This site on a Pseudomonadota ADP-ribosyl-(dinitrogen reductase) hydrolase poses a mixed chemical problem. A helical patch of alanine and leucine lies beside strands and loops rich in charged and polar groups. A binder has to cover the greasy surface while compensating any polar groups it takes away from water.

The target sequence is: MTQPQDNEPRFVISPKILAKLNEKHAVTEQEVIECFYNSDDGDDLEDTREQHQTLPPTLWFLAYTDKGRLLKVCFVFQEEKQTFYVKSAYEPNTAEITLFNALTGKDYYY

The starting binder, a 120-residue nanobody, is: EVQLLESGGGEVQPGGSLRLSCAASGFTVGDYIMSWYRQAPGKQREWVSVILESGKKYYAESVKGRFTISRDNAKNTLYLQMSSLRAEDTAVYYCARISPGEGFGWEVSWGQGTLVTVKP

A model of the two together, with the target as the first chain:
């Protein structure tokens, strides 16, 4: 069994956030990880709303899980640790799909 | 109270033009993301166009080059100029406001819709 390499992505979902994802949204940690691997590079959008202005900024994207479930994933990436800190994940609504497709030129649908 | 009232729908021949209007009250259209959607009989509602607070405009591929979204902040009104209309453009057209929701989410406020019929 090989050890993980230093160049592999690192993901952190706190126990409190993971419990909320499971209970409120029926989203598993595996589904979130699949979305990170299935997303297109460079399609991350910044959440610029006042209550979500963070350093580093909070970003979001849409992606399908391996079984085809569409999710919105919100996260912060810390360059020093090369780590994605997951803030939320859930099925997007019409507005979020509209915004993502308009701004990225993609054609996600539910 | 947020209200969106669409008008300007009607019957038109293929290749024709219509301008839809959406009169807004309870908010200023320039302060929000505004959008047009449409719903053909028996189909799900689909996105047509969006204008951001900045004034940047985006279009679904099926309407690019034929439809133009705009707003007039003085009249508090959103517009959709439709040209080169086709039978597949027949639908009820909805004005929508996209606004911040709880947490990381967004919300949509809908108008009542206006019917556009492109006669075959």
């Amino acid at each position: 069994m090989t050890q993980p390499q230093d160049n592999e992505p690192r993901f952190v979902i706190s126990p409190k956030i993971l419990a909320k994802l499971n209970e409120k949204h029926a989203v598993t940690e595996q589904e979130v990880i699949e979305c990170f691997y299935n997303s297109d590079d460079g399609d991350d959008l910044e959440d610029t709303r006042e209550q979500h202005q963070t350093l580093p900024p909070t970003l979001w994207f849409l992606a399908y899980t391996d079984k085809g479930r569409l999710l919105k994933v919100c996260f912060v990436f810390q360059e020093e640790k090369q780590t994605f800190y997951v803030k939320s994940a859930y099925e997007p609504n019409t507005a979020e799909i509209t915004l993502f497709n308009a701004l990225t030129g993609k054609d996600y649908y539910y | 109270e947020v209200q969106l009232l669409e008008s300007g729908g009607g019957e038109v021949q293929p290749g024709g033009s219509l301008r839809l209007s959406c009169a807004a009250s309870g908010f200023t259209v320039g302060d929000y993301i505004m959008s047009w959607y449409r719903q053909a009989p028996g189909k799900q509602r689909e996105w047509v166009s969006v204008i951001l607070e900045s004034g940047k405009k985006y279009y679904a591929e099926s309407v690019k080059g034929r439809f133009t979204i705009s707003r007039d902040n003085a009249k508090n009104t959103l517009y959709l100029q439709m040209s080169s209309l086709r039978a597949e453009d027949t639908a009820v057209y909805y004005c929508a406001r996209i606004s911040p929701g709880e947490g990381f989410g967004w919300e949509v406020s809908w108008g009542q819709g206006t019917l556009v019929t492109v006669k075959p």

Numbering is sequential along each chain and follows no antibody scheme. At the start, the binder's framework and its CDR1 and CDR2 loops meet the target helix running from Ala95 to Leu103, while CDR3 also reaches the neighbouring strands and loops. All structures, and all verdicts on whether binding rises, falls or holds, are computed rather than measured. Each mutant is made from, and compared with, the best design so far, called the working design.

## Mutant 1

How would you characterise the joint impact of leucine 52 to tryptophan and tyrosine 58 to leucine on the bound state?

Result: It is predicted to be greatly destabilised, so the starting sequence remains the working design. Before these CDR2 edits, Leu52 grazes the target's Leu99 and Leu103, and Tyr58 rests against its Ala102 and Leu103. Afterwards, the binder cannot be placed reliably. Tryptophan may crowd the helix or leucine may cover it poorly, but neither edit is tested alone.

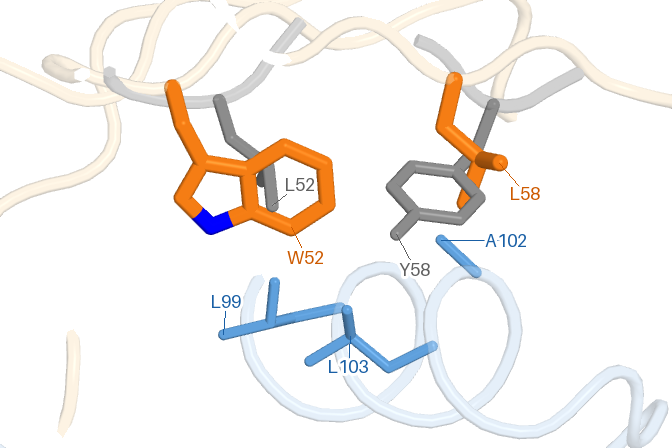
Leucine 52 to tryptophan and tyrosine 58 to leucine, with old side chains in grey, new ones in orange, and target Leu99, Ala102 and Leu103 in blue. These views use one predicted model apiece and draw its polar contacts as dashes; the discussion ignores those that don't recur across predictions.

## Mutant 2

Should you worry about what isoleucine 98 to phenylalanine does to binding?

Result: No, it is predicted to enhance binding, and the edit is kept. At this CDR3 position, isoleucine touches the target's Ala95, whereas phenylalanine also reaches Thr98 and Leu99. The broad ring probably buries more of the helix's nonpolar face.

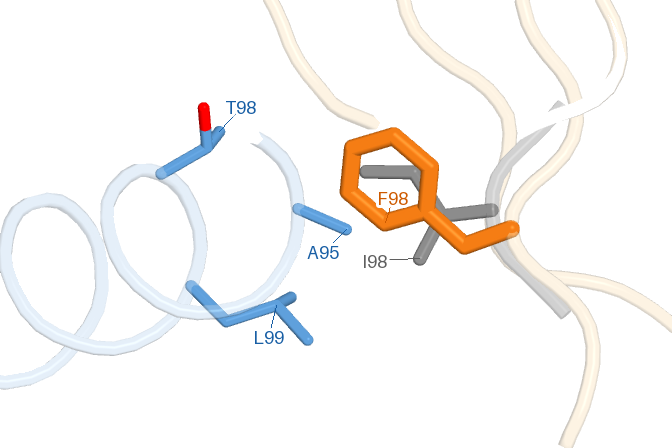
Isoleucine 98 to phenylalanine, with target Ala95, Thr98 and Leu99.

## Mutant 3

If glycine 103 to aspartate and valine 108 to leucine went into CDR3, would the complex be more or less stable?

Result: More stable, by prediction, and both edits carry forward. Gly103 has no lasting contact, but Asp103 forms salt bridges with the target's Lys20 and Lys24 and a backbone hydrogen bond to its His52. Leu108 keeps valine's contact with target Ala95 and adds Thr94, while binder Tyr37 gains packing against target Thr98. Charge pairing plausibly helps, though the edits share the credit.

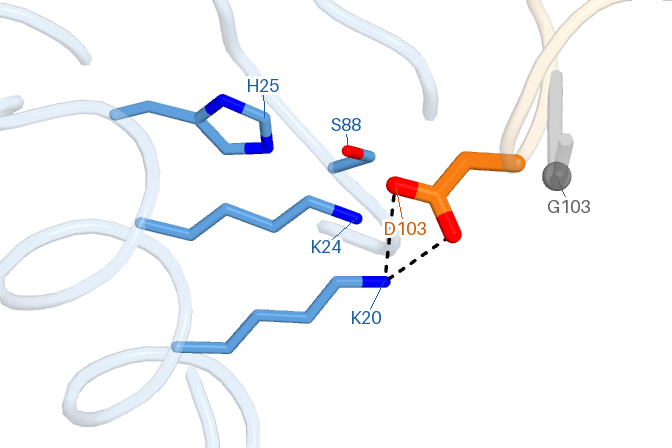
Glycine 103 to aspartate, with target Lys20, Lys24, His25 and Ser88.

## Mutant 4

What impact does phenylalanine 104 to aspartate have on the bound state?

Result: Its computed stability is about the same, and the edit is set aside. This CDR3 residue loses its packing against target Thr58, Cys74, Lys87 and Ser88 and its backbone bond to Lys72, keeping contact with Arg49 and His52. Binder Tyr37 also loses its contacts. New hydrogen bonds, from binder Glu53 to target Thr48 and binder Asp103 to target His25, may compensate.

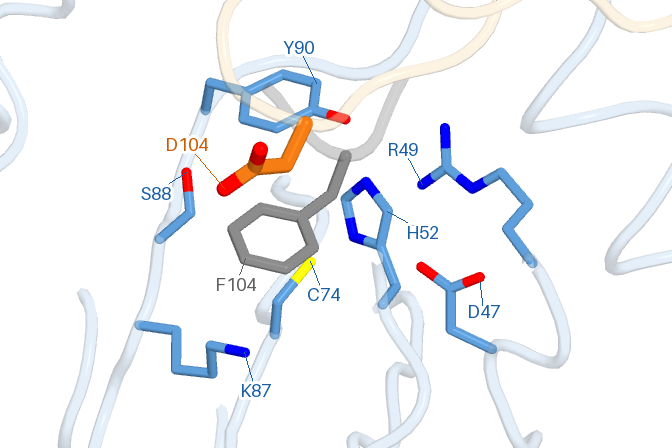
Phenylalanine 104 to aspartate, with target Arg49, His52, Cys74, Lys87 and Ser88.

## Mutant 5

Is tyrosine 58 to phenylalanine, in CDR2, any cause for concern?

Result: No, it seems to leave predicted binding alone, and the working design keeps tyrosine. Either ring lies against the target's Ala102 and Leu103, suggesting that the hydroxyl adds little.

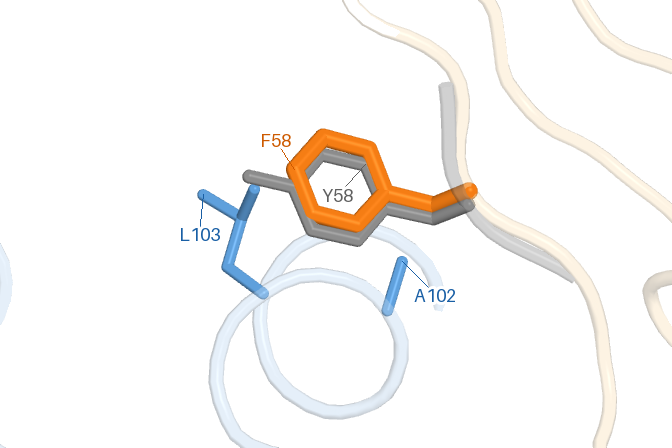
Tyrosine 58 to phenylalanine, with target Ala102 and Leu103.

## Mutant 6

With glycine 105 to arginine in CDR3, would the complex be more or less stable?

Result: It is modelled as more stable, and Arg105 joins the working design. Backbone bonds to target Arg49 and Tyr90 persist. The new side chain lies against the target's Tyr90, hydrogen-bonds to its Glu91 backbone and forms a salt bridge with its Glu96. Elsewhere, binder Glu53 and Asp103 gain contacts with target Thr48 and Tyr90 respectively, while binder Tyr37 disengages. Covering Tyr90 and replacing a flexible glycine may matter more than the charge.

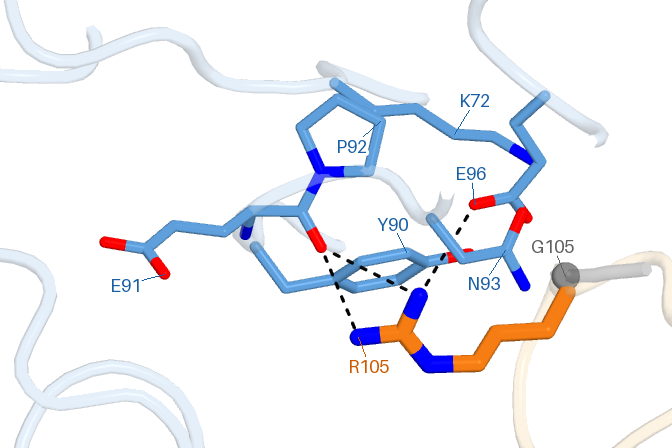
Glycine 105 to arginine, with target Tyr90, Glu91 and Glu96.

## Mutant 7

How does leucine 108 to methionine, in CDR3, affect the bound state?

Result: The bound state is predicted to be destabilised, so leucine stays. Methionine touches target Thr94 as well as Ala95, and binder Tyr37 regains target Thr94 and Thr98. However, binder Glu53 loses its bond to target Thr48, and binder Asp103 leaves target Tyr90. The binder may be shifting towards the helix at the expense of more useful contacts.

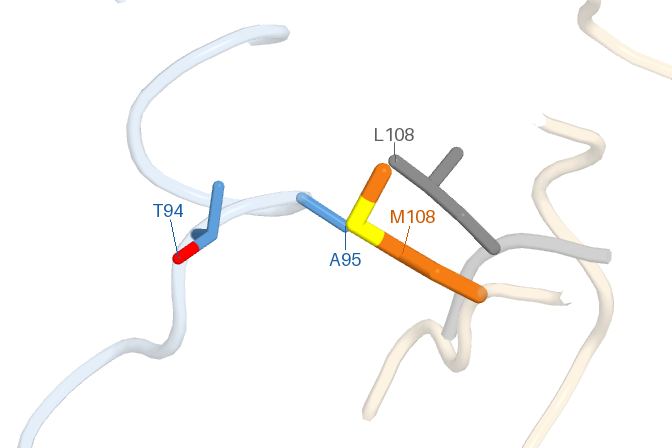
Leucine 108 to methionine, with target Thr94 and Ala95.

## Mutant 8

Should phenylalanine 104 to tyrosine make you worry about binding?

Result: No, expected binding is about the same, and the edit is not adopted. Tyrosine preserves phenylalanine's backbone bonds and packing, and also leans on target Tyr90, apparently to little benefit.

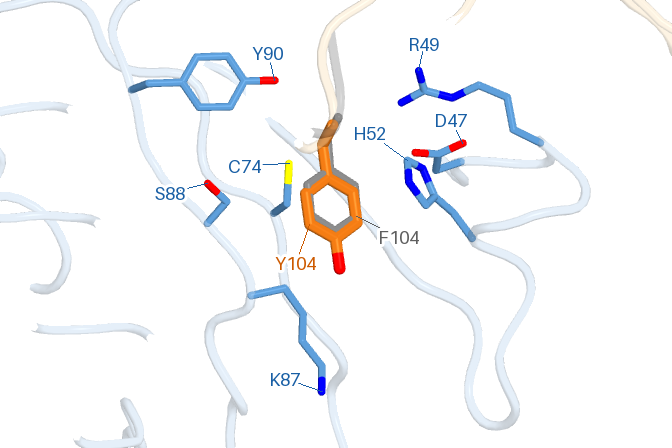
Phenylalanine 104 to tyrosine, with target Arg49, His52, Cys74 and Tyr90.

## Mutant 9

If aspartate 103 to isoleucine went into the binder, would the complex gain or lose stability?

Result: It loses predicted stability, and aspartate is retained. Asp103 pairs with the target's Lys20, hydrogen-bonds to its Ser88 and touches its Tyr90. Isoleucine trades these for a backbone bond to target Arg49. The binder's Glu53 and Phe98 also lose target Thr48 and Leu99 respectively, although its Tyr37 re-engages. A hydrocarbon side chain probably leaves this polar, positive patch unsatisfied.

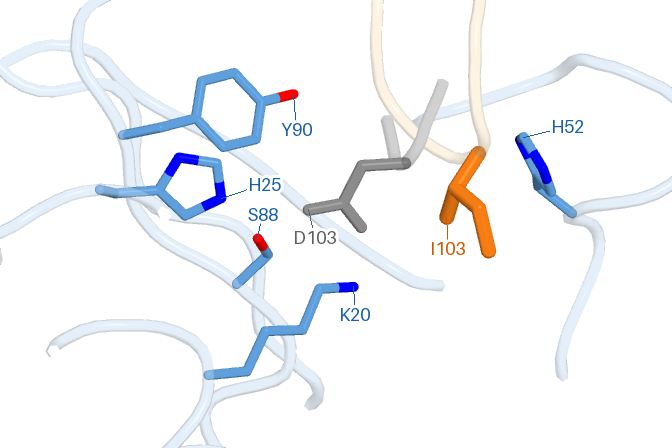
Aspartate 103 to isoleucine, with target Lys20, Ser88 and Tyr90.

## Mutant 10

How would you describe the effect of phenylalanine 104 to leucine plus tryptophan 106 to tyrosine on the bound state?

Result: It is computed to be stabilised, and both CDR3 edits are kept. Leu104 preserves backbone bonds to target Arg49, Lys72 and Tyr90, but its packing shrinks to Cys74. Tyr106, like tryptophan, sits against target Arg49, Trp60, Glu96 and Leu99, with backbone bonds to Asn93 and Glu96. These contacts do not explain the gain, and neither edit can be credited alone.

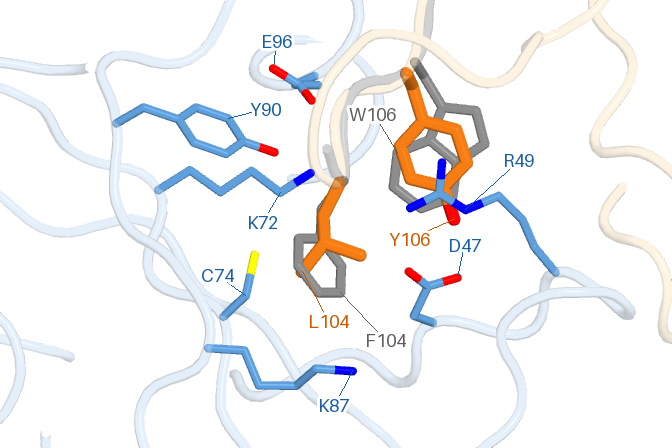
Phenylalanine 104 to leucine and tryptophan 106 to tyrosine, with target Arg49, Lys72, Cys74, Tyr90 and Glu96.

## Mutant 11

Need you worry about glutamate 102 to aspartate in CDR3?

Result: No, predicted binding holds roughly steady, and glutamate stays. Glu102 only brushes target Lys24, whereas aspartate forms a salt bridge with it. The pairing may barely repay the cost of taking both charges from water.

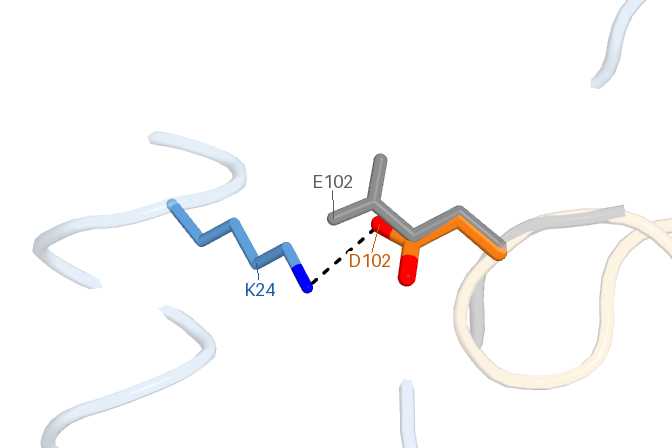
Glutamate 102 to aspartate, with target Lys24.

## Mutant 12

Would tyrosine 58 to arginine make the complex more or less stable?

Result: About equally stable in the model, so the working design stands. Arginine still covers target Ala102 and Leu103 and adds a hydrogen bond to the Ala102 backbone, while binder Asp103 loses its packing against target Tyr90. Arginine's carbon chain seems able to stand in for the ring.

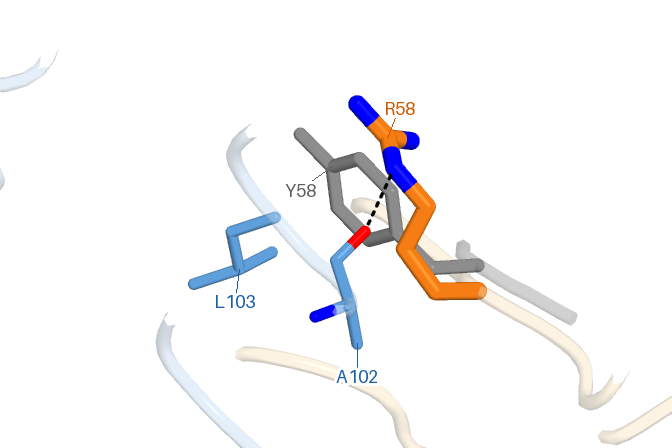
Tyrosine 58 to arginine, with target Ala102 and Leu103.

## Mutant 13

What does tyrosine 58 to lysine do to the bound state?

Result: Its predicted stability is essentially unaltered, and tyrosine remains. Lysine also lies across target Ala102 and Leu103. This position appears to accept nonpolar surface from either a ring or a long chain.

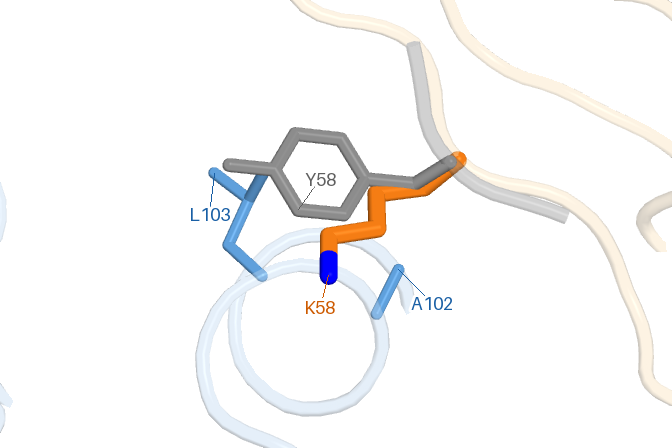
Tyrosine 58 to lysine, with target Ala102 and Leu103.

## Mutant 14

Should you be concerned for binding with arginine 105 to serine?

Result: No, computed binding is about the same, though the edit is not carried forward. Serine keeps the backbone bond to target Arg49 and the packing against Tyr90, but loses the polar links to Tyr90, Glu91 and Glu96. Neighbouring contacts rearrange, with binder Asp103 gaining a salt bridge to target Lys24. Either that compensates, or arginine's own salt bridge is worth less than it looks.

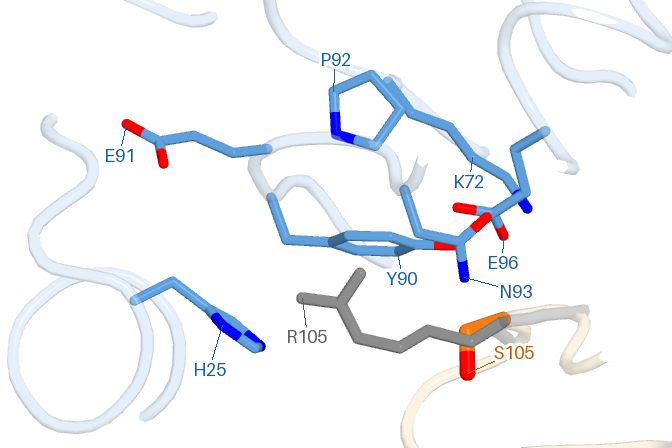
Arginine 105 to serine, with target Tyr90, Glu91 and Glu96.

## Mutant 15

If proline 100 to arginine went into CDR3, would the complex be more or less stable?

Result: It is expected to be about equally stable, and proline stays. Pro100 skims target Arg49, whereas arginine presses against it and brings like charges together. Added packing and repulsion may roughly cancel.

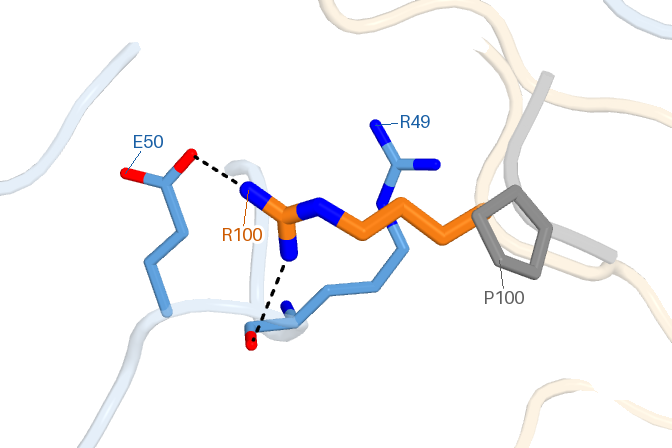
Proline 100 to arginine, with target Arg49 and Glu50.

## Mutant 16

How would you characterise the bound state after aspartate 103 to serine and glutamate 107 to threonine?

Result: It is predicted to be strongly destabilised, and both CDR3 edits are dropped. Ser103 makes only a backbone bond to target His52, giving up the salt bridge to Lys20, the hydrogen bonds to His25 and Ser88 and the packing against Tyr90. Binder residue 107 has marginal contact either way. The lost aspartate is the likelier cause, given mutant 9, but threonine may contribute.

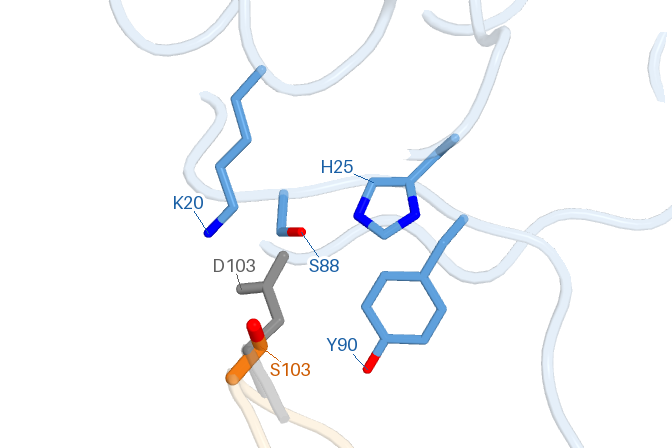
Aspartate 103 to serine, with target Lys20, His25, Ser88 and Tyr90.

## Mutant 17

Is leucine 104 to valine any cause for concern?

Result: Yes, binding is predicted to worsen, so leucine stays. Valine keeps the backbone bonds and the contact with target Cys74, and it touches target Tyr90 as binder Asp103 loses that contact. Size alone is an unlikely explanation, since aspartate is tolerated here in mutant 4. Valine's branch next to the backbone may suit this loop poorly.

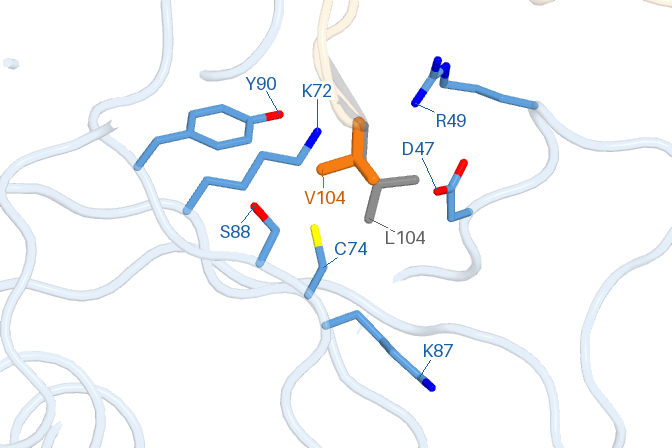
Leucine 104 to valine, with target Arg49, Lys72, Cys74 and Tyr90.

## Mutant 18

With leucine 104 to glycine and arginine 105 to lysine, would the complex be more or less stable?

Result: Far less stable, by prediction, and neither edit is kept. Gly104 loses the packing against target Cys74 and the backbone bond to Tyr90. Lys105 still holds target Arg49 and Tyr90 but misses Glu91 and Glu96. Binder Asp103 loses target Ser88 and Tyr90 while gaining Lys24. Since serine is tolerated at 105, a loop loosened by glycine is a reasonable suspect, though the edits are not separated.

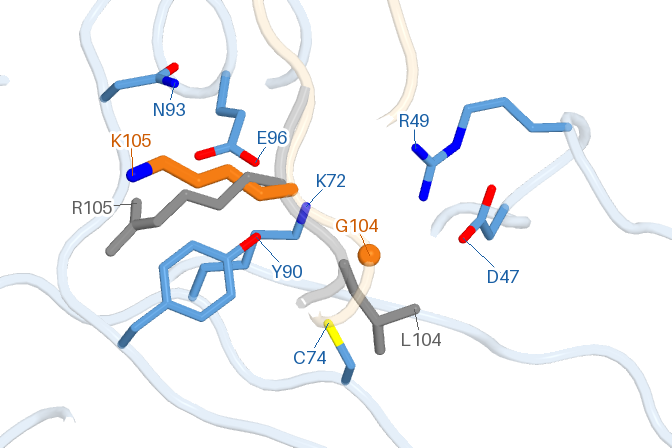
Leucine 104 to glycine and arginine 105 to lysine, with target Arg49, Cys74, Tyr90 and Glu96.

## What this target wants

The best design overall is mutant 10, predicted to bind far better than the start. It carries the new residues Phe98, Asp103, Leu104, Arg105, Tyr106 and Leu108.

Its sequence is: EVQLLESGGGEVQPGGSLRLSCAASGFTVGDYIMSWYRQAPGKQREWVSVILESGKKYYAESVKGRFTISRDNAKNTLYLQMSSLRAEDTAVYYCARFSPGEDLRYELSWGQGTLVTVKP

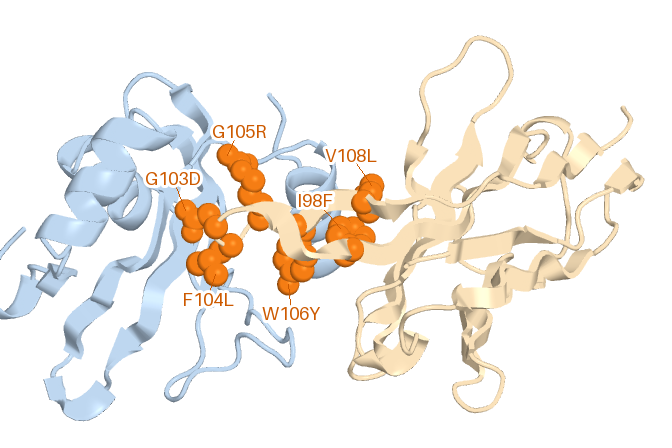
The whole final complex, with the target in pale blue, the binder in pale orange and side chains that differ from the start as orange spheres.

The predictions favour an interface centred on binder residues 103 to 106, where the CDR3 backbone bonds to the target's Arg49, Lys72, Tyr90, Asn93 and Glu96. At 103 they favour aspartate, facing target Lys20, His25 and Ser88. Leucine at 104 and tyrosine at 106 do well together, although 104 tolerates aromatic rings and even aspartate in an earlier working design. At 105, arginine beats glycine and serine does about as well as arginine, so a side chain against target Tyr90 may be enough.

Along the target helix, the predictions favour nonpolar cover: phenylalanine over isoleucine at binder position 98, leucine over methionine at 108, and a ring or long chain at 58. The binder's Ile33, Trp47 and Leu52 complete that surface.

They disfavour isoleucine at 103 and valine at 104. The largest predicted losses come from paired edits: Trp52 with Leu58, Ser103 with Thr107, and Gly104 with Lys105. An extra salt bridge at 102 or extra packing at 100 brings no clear predicted gain, so a new contact is best weighed against what it costs.